# Shaping a nanobody against a Fis family regulator

The target is a Fis family transcriptional regulator from Bdellovibrionota, or possibly one domain of it. The site is a patch of beta strands, with adjoining loops and a nearby helix.

Target sequence: MMHKNNRVDFVGFTPDAEQKWLVEAEITKLLDRAPGQSSLSAVICSEAEGFSAKIQISSFSNNFEAYSTSIDLYGVMNKIDTELGNQFAAWKRERFRPQVS

Starting nanobody (VHH) sequence: EVQLVESGGGLVQAGGSLGLSCSASGLTFRNYRMGWYRQAPGKQREFVARITTEGKTYYADTVKGRFTISRDNAKNTVYLQMNSLKPEDTAVYYCSSIDKSLNVYWGQGTLVTVSS

A model of the two together, with the target as the first chain:
Amino acid sequence: MMHKNNRVDFVGFTPDAEQKWLVEAEITKLLDRAPGQSSLSAVICSEAEGFSAKIQISSFSNNFEAYSTSIDLYGVMNKIDTELGNQFAAWKRERFRPQVS
Amino acid sequence: EVQLVESGGGLVQAGGSLGLSCSASGLTFRNYRMGWYRQAPGKQREFVARITTEGKTYYADTVKGRFTISRDNAKNTVYLQMNSLKPEDTAVYYCSSIDKSLNVYWGQGTLVTVSS
């Protein structure tokens, strides 16, 4: 289920049904991994050869951002998924690290 | 603050012509790709035309050959000349700007109504 506060902008093209589905599915997966009650903003832009995208995820205490380019939309979304996944993992490690003091 | 203000919308008969303009402020205009989009009632927003910082133009298939996008960097203005208008072109037309960091801005829109 998509969160009500998400914003997705497609720039330089009109997405077809498959492209919309791909982006929505990735957004859903990302929000499931993000801090609770996060909002998401995505810009997907057509390029001369391929696509670029930026996804920003904002929560009460943390913000996450990834940018990618690729010759197709699958590649763009996969790179963003990897980068944000790394950021989520880093956030979880800081959250659960033993405190010294 | 970035502001985009569209103008030139109105009522026009099918087969007619109309020119839209979009004035931009609060940005270094020559560094922004500019575009036009439209949204008819009950439909999703769709791409119409865009122009790169180098002046290369791209059009949706539905408007190719009838619409022309251009820019005047000295006036911080992007234009959309619409010829051979059809009732299907009826929509609110939005100006958009985007930079290399994918910061996107939208205007408030201008209504174009094409009567049969």

The structures are computed rather than measured, so every effect on binding is a prediction. Numbering runs sequentially along each chain, with no antibody scheme. Mutations are always in the binder, and target residues are labelled as such. Each mutant is built from the running best and compared with it.

At the start, the binder's CDR3 lies against the target's strands, its framework meets target D9 to T14 and K20, and its CDR1 reaches target E47.

## CDR2 and the middle of CDR3

Q: What does R50Y/K100E/S101N do to predicted affinity?

A: Reduces it. In CDR2, R50 only grazes the target, whereas Y50 packs against target V11 and G12. In CDR3, E100 gives up a faint touch on target Y67, and N101 keeps the backbone hydrogen bond to target K54. The cost seems to fall on the framework: binder Y37 and Q44 lose hydrogen bonds to target G12 and K20, binder E46 leaves target T14, and binder R45 sits near the like charge of target R7.

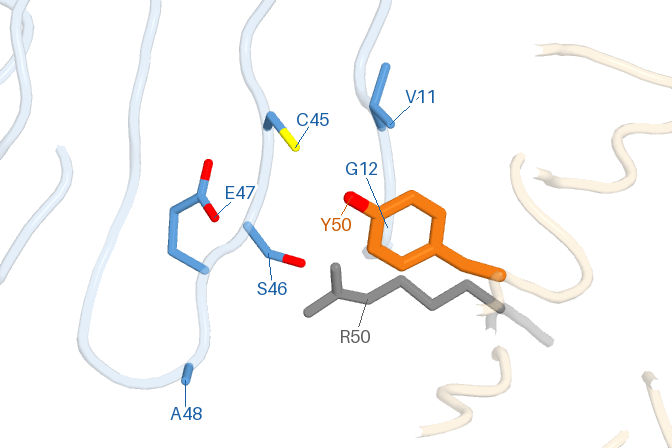
R50Y beside target V11, G12 and C45 to A48, with the old side chain gray, the new one orange and target residues blue. These views use one predicted model apiece and draw its polar contacts as dashes; some don't hold up in repeat predictions, and the text doesn't count them.

Q: In what direction, if any, would Y58W/L102R move predicted binding?

A: Sharply downward, with no reliable pose. Y58 in CDR2 only brushes target A48, but L102 in CDR3 nestles among target V43, S52, A53, K54 and Y67. Arginine there would put a positive charge on a largely nonpolar patch beside a lysine, making it the likelier culprit.

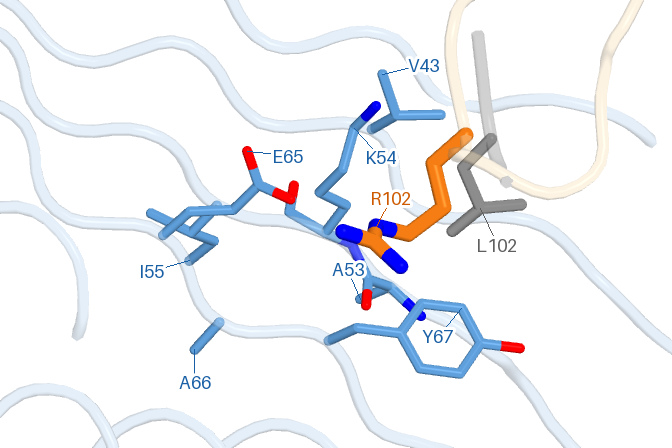
L102R laid onto the earlier pose, near target V43, A53, K54 and Y67.

Q: Should the R50L/Y58W/V104R mutant be expected to bind worse than the running best?

A: Yes, far worse, and the model cannot place it with confidence. R50 and Y58 make only glancing contacts, while V104 in CDR3 covers target V11 and V43. A long, charged side chain is probably a poor partner for those valines, though the CDR2 mutations may contribute.

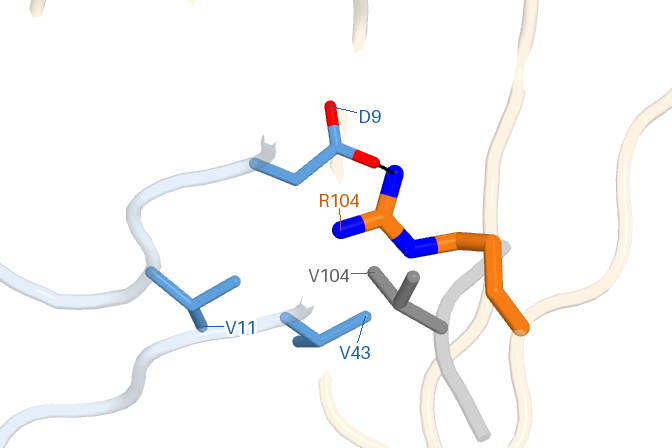
V104R with target D9, V11 and V43.

Q: Is R50V/Y58F/L102F harmful or helpful to the modelled complex?

A: Very harmful; no dependable pose emerges. Phenylalanine keeps position 102 hydrophobic, but its rigid ring may not fit where leucine sits between target V43 and Y67. Shortening R50 and removing the hydroxyl of Y58 could also matter.

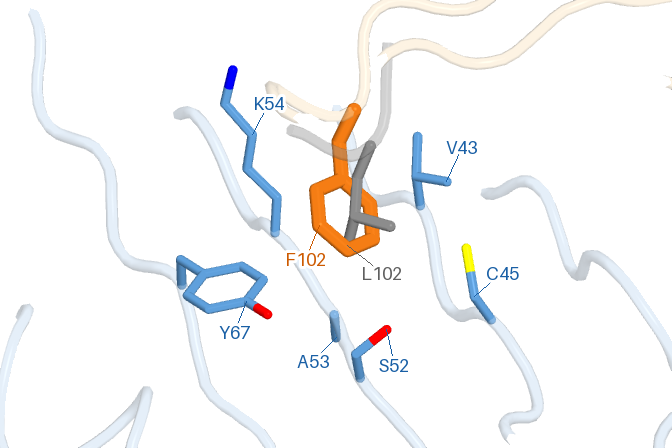
L102F among target V43, C45, S52, A53, K54 and Y67.

Q: Is the Y58K/L102T mutant likely to gain or lose predicted affinity?

A: Likely to lose a great deal, and its placement is uncertain. Threonine is shorter and more polar than leucine, so it probably cannot cover the patch around target V43 and A53. Y58K also adds a charge at the edge of the interface.

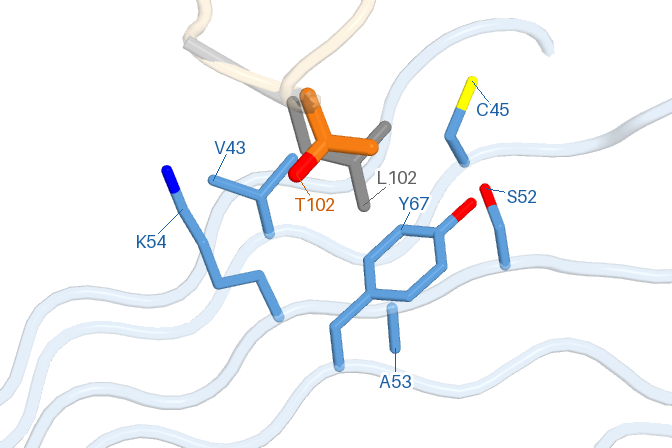
L102T laid onto the earlier pose, near target V43, S52, A53 and Y67.

Q: Does R50L/L102Q improve predicted binding?

A: No, it makes it much worse, leaving no trustworthy pose. Glutamine has roughly leucine's reach, but its amide needs hydrogen-bond partners that the patch around target V43 may not supply. R50L removes a lightly engaged arginine, and the two effects cannot be separated.

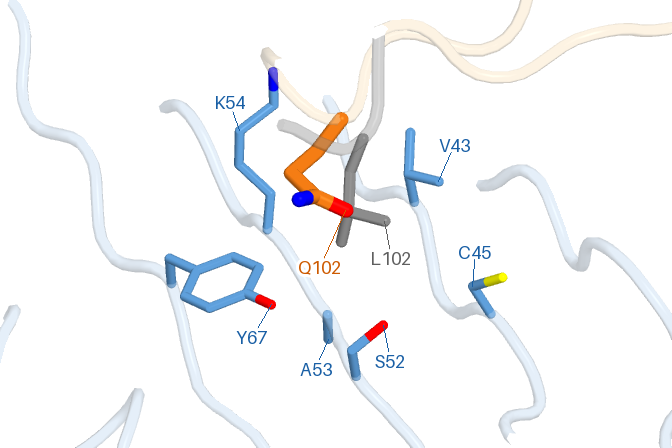
L102Q laid onto the earlier pose, near target V43, A53, K54 and Y67.

## Around target V43 and K54

Q: What effect does T52S/S101R have on predicted affinity?

A: It falls steeply, and the model settles on no pose. T52 in CDR2 has no lasting contact with the target, and S101 bonds to target K54 through its backbone, which arginine could also do. The contacts do not explain this result.

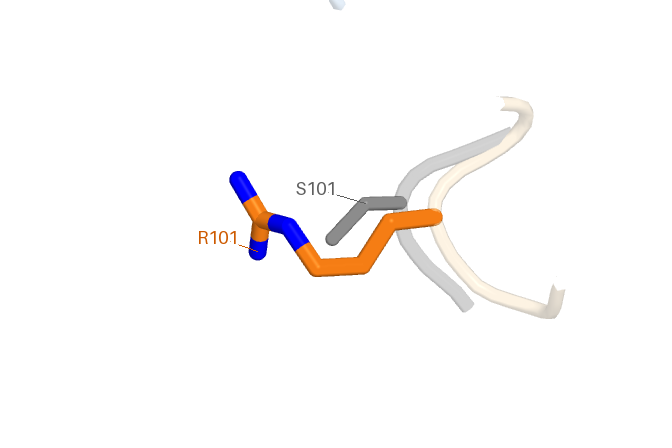
Close-up of S101R, with no target residue near enough to draw.

Q: Which way, if any, would R33K/Y58N/L102A move predicted binding?

A: Far downward, without a credible pose. R33 in CDR1 forms a salt bridge with target E47; lysine keeps the charge but has less reach. Alanine at 102 removes most of the side chain that lies against the target's strands. Either could matter more than losing the light touch of Y58.

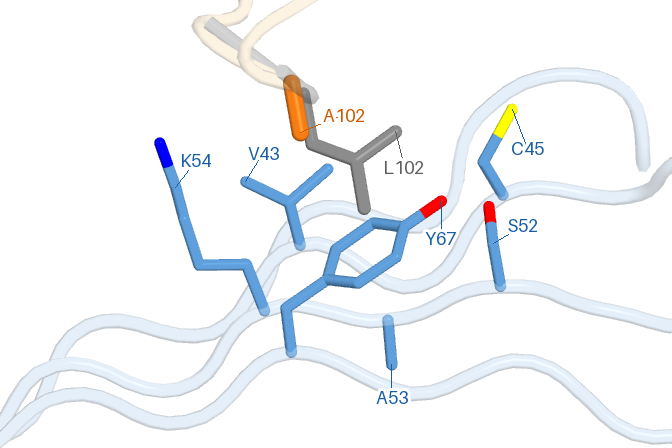
L102A laid onto the earlier pose, near target V43, S52, A53 and Y67.

Q: Is K100R/L102E expected to bind worse than the running best?

A: Yes, much worse, and no convincing complex forms. K100R is a conservative swap at a residue that just skims target Y67. Glutamate at 102 might seem a match for target K54, but burying its charge against target V43 and A53 would probably cost more than that attraction returns.

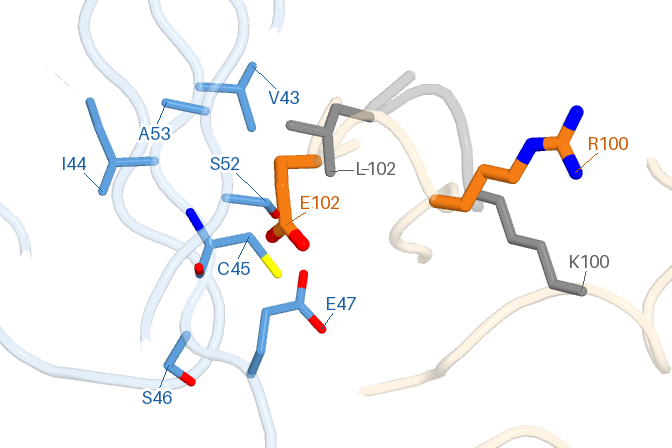
L102E and K100R laid onto the earlier pose, near target V43 to E47, S52 and A53.

Q: Is T52S/V104L harmful or helpful to the predicted complex?

A: Helpful, and it becomes the running best. Position 52 still has no regular contact. L104 keeps valine's packing on target V11 and V43 and extends it to target D9, so a slightly longer hydrophobic side chain plausibly fills this surface better. Binder R50 now packs against target G12, and binder L102 adds a backbone hydrogen bond to target K54.

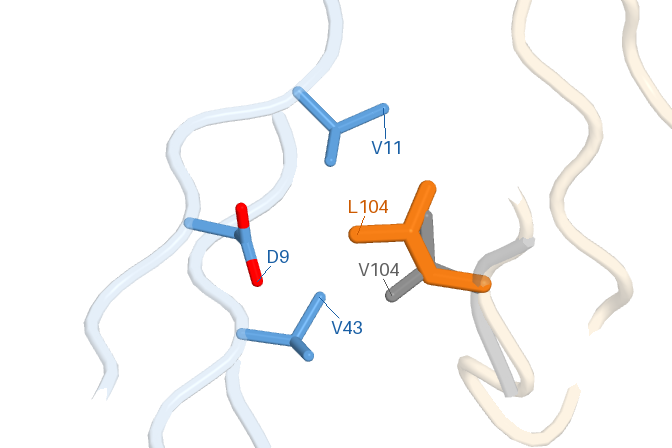
V104L with target D9, V11 and V43.

Q: Would K56S/S101R gain or lose predicted affinity?

A: It gains, and both mutations are carried forward. Position 56 in CDR2 stays clear of the target, and R101 keeps serine's backbone bond to target K54, so the contacts show no cause. The running best now holds both T52S and S101R, a pair that fared badly in the starting design. Their effect appears to depend on the surrounding sequence.

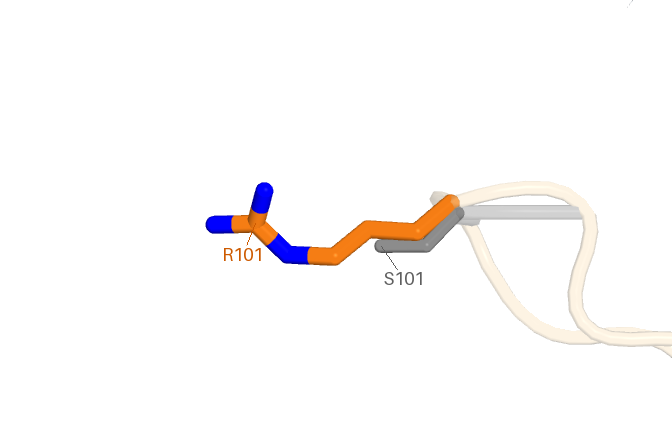
Close-up of S101R, with no target residue within drawing range.

Q: Does R33I/L104N improve modelled binding?

A: No, it makes it far worse, and the pose is unresolved. Isoleucine cannot form the salt bridge with target E47, and asparagine offers a polar amide where leucine covers target V11 and V43. Either loss could be responsible.

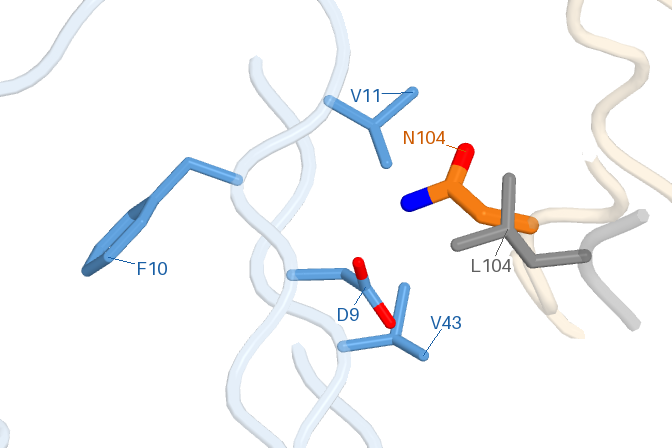
L104N laid onto the earlier pose, near target D9, F10, V11 and V43.

Q: What does S56T/N103D do to predicted affinity?

A: Leaves it about the same, so neither mutation is kept. Position 56 remains out of contact. In CDR3, D103 turns asparagine's hydrogen bond with target K54 into a salt bridge. The charges match, but an exposed ion pair competes with water and may add little.

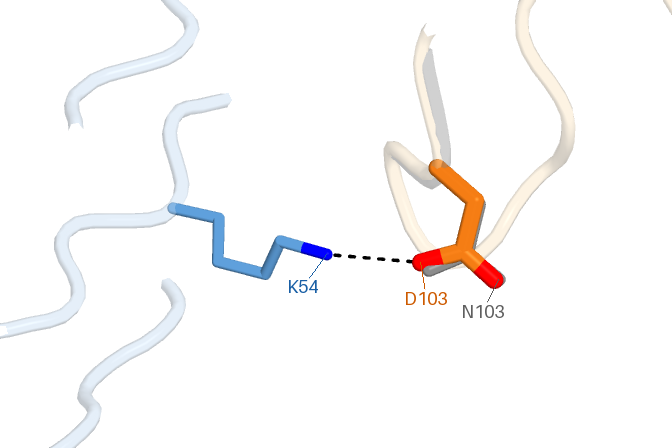
N103D with target K54.

Q: In what direction would L102F/N103E/L104Y move predicted binding?

A: Steeply downward, and the binder docks differently. F102 leaves the strands for target Y74, N78 and K79, E103 pairs with target K79 instead of K54, and Y104 packs and hydrogen-bonds around target D72 and G75. The aromatic rings may be too bulky for the leucines' places, and the new contacts apparently do not compensate.

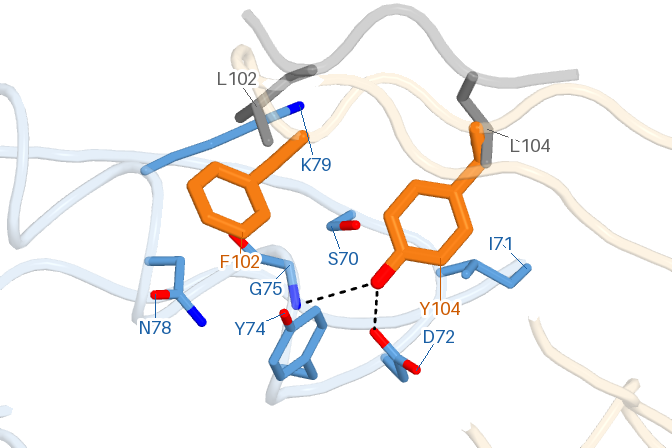
L102F and L104Y near target I71, D72, Y74, G75, N78 and K79, with the earlier binder laid onto the mutant's pose.

Q: Should N31T/Y58Q/N103D be expected to bind worse than the running best?

A: No, it is predicted to bind better, and all three mutations are kept. Position 31 in CDR1 makes no steady contact, Q58 just reaches target G12, and D103 again pairs with target K54. Binder R45 gains a salt bridge with target D9, and binder R50 moves its hydrogen bond from the backbone of target G12 to that of S46. Since N103D was neutral alongside S56T, the gain cannot be assigned to it alone.

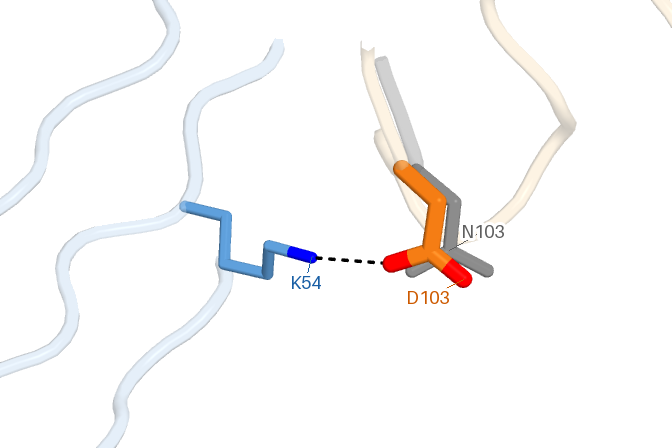
N103D beside target K54.

## Around target V11 and E47

Q: Is R33L/I98L harmful or helpful to the modelled complex?

A: Very harmful, and the pose shifts. L33 loses the salt bridge to target E47 and only grazes target V11. In CDR3, L98 keeps target V11 but trades C45 for V43. Binder Y37 slides from target V11 and G12 to D9, binder R50 bonds to the backbone of target F10, and binder Q44 loses target K20. The salt bridge and isoleucine's shape may both help hold the binder in register.

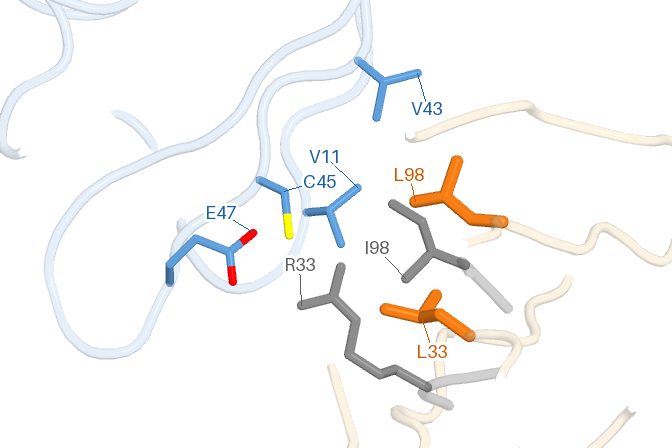
I98L and R33L with target V11, V43, C45 and E47.

Q: Is R33K/R50Y/K100R likely to gain or lose predicted affinity?

A: Likely to lose heavily. K33 keeps the salt bridge with target E47, and R100, like lysine, hardly meets target Y67. Y50 packs against target V11 and G12 but gives up the bond to the backbone of target S46. Binder Y37, Q44 and R45 lose contacts with target V11, K20 and D9, respectively. Both mutants containing R50Y weaken the framework contacts, which suggests that the ring displaces them.

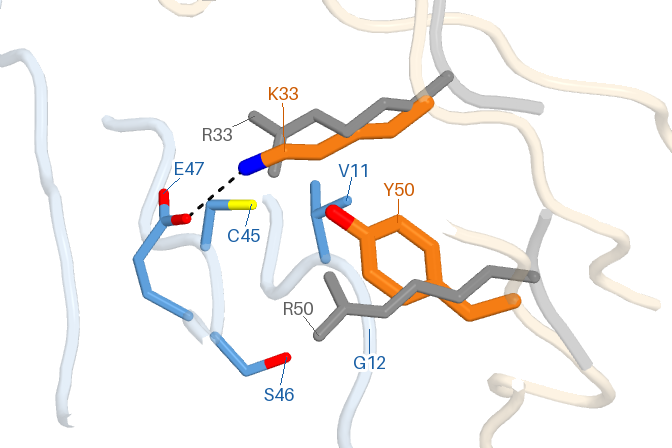
R50Y and R33K with target V11, G12, C45, S46 and E47.

Q: Does L102I/L104K improve predicted binding?

A: No, it makes it much worse, with no reliable placement. Lysine at 104 could in principle pair with target D9, but it would bring a charge over target V11 and V43. Isoleucine branches closer to the backbone than leucine and may fit poorly between target C45 and Y67.

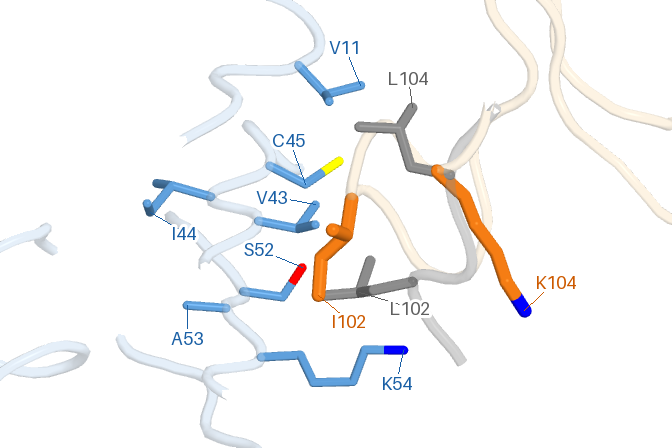
L102I and L104K laid onto the earlier pose, near target V11, V43, C45, A53 and K54.

## What this target wants

The best design overall carries N31T/T52S/K56S/Y58Q/S101R/N103D/V104L. It is predicted to bind far better than the start, and its interface is modelled with confidence.

Final sequence: EVQLVESGGGLVQAGGSLGLSCSASGLTFRTYRMGWYRQAPGKQREFVARISTEGSTQYADTVKGRFTISRDNAKNTVYLQMNSLKPEDTAVYYCSSIDKRLDLYWGQGTLVTVSS

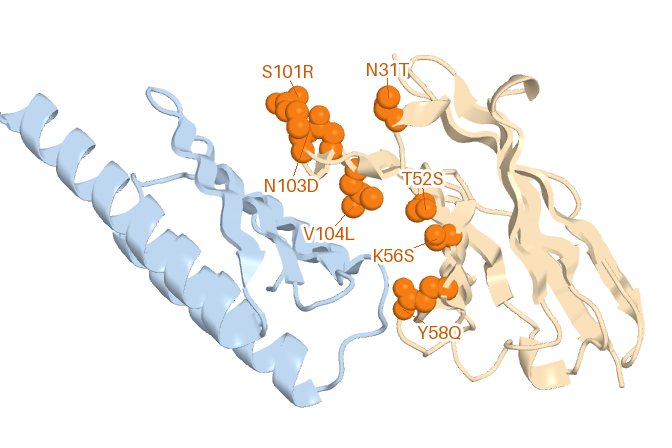
The final complex, with the target pale blue, the binder pale orange and side chains that differ from the start as orange spheres.

The predictions favor medium-sized aliphatic side chains in CDR3: I98 against target V11 and C45, L102 between target C45 and Y67, and L104 across target D9, V11 and V43. Every mutant that replaces L102 fares far worse, as does every one with a charged, polar or aromatic residue at 104. Each carries other mutations too, so the evidence lies in the repeated pattern.

Around this core, the models favor arginine at binder 33 to pair with target E47, and at binder 50 to reach target G12 and S46. Target K54 takes backbone hydrogen bonds from binder 101 and 102 and accepts either asparagine or aspartate at 103. Binder positions 31, 52, 56 and 58 make little contact and can accommodate small or polar residues.

The framework also carries the interface: binder Y37 and F47 lie along target V11 to T14, Q44 bonds to target K20, and R45 and W106 meet target D9. The predictions favor preserving these contacts, and avoiding charge or rings at 102 and 104, loss of the positive charge at 33, and extra packing at 50 that comes at the framework's expense.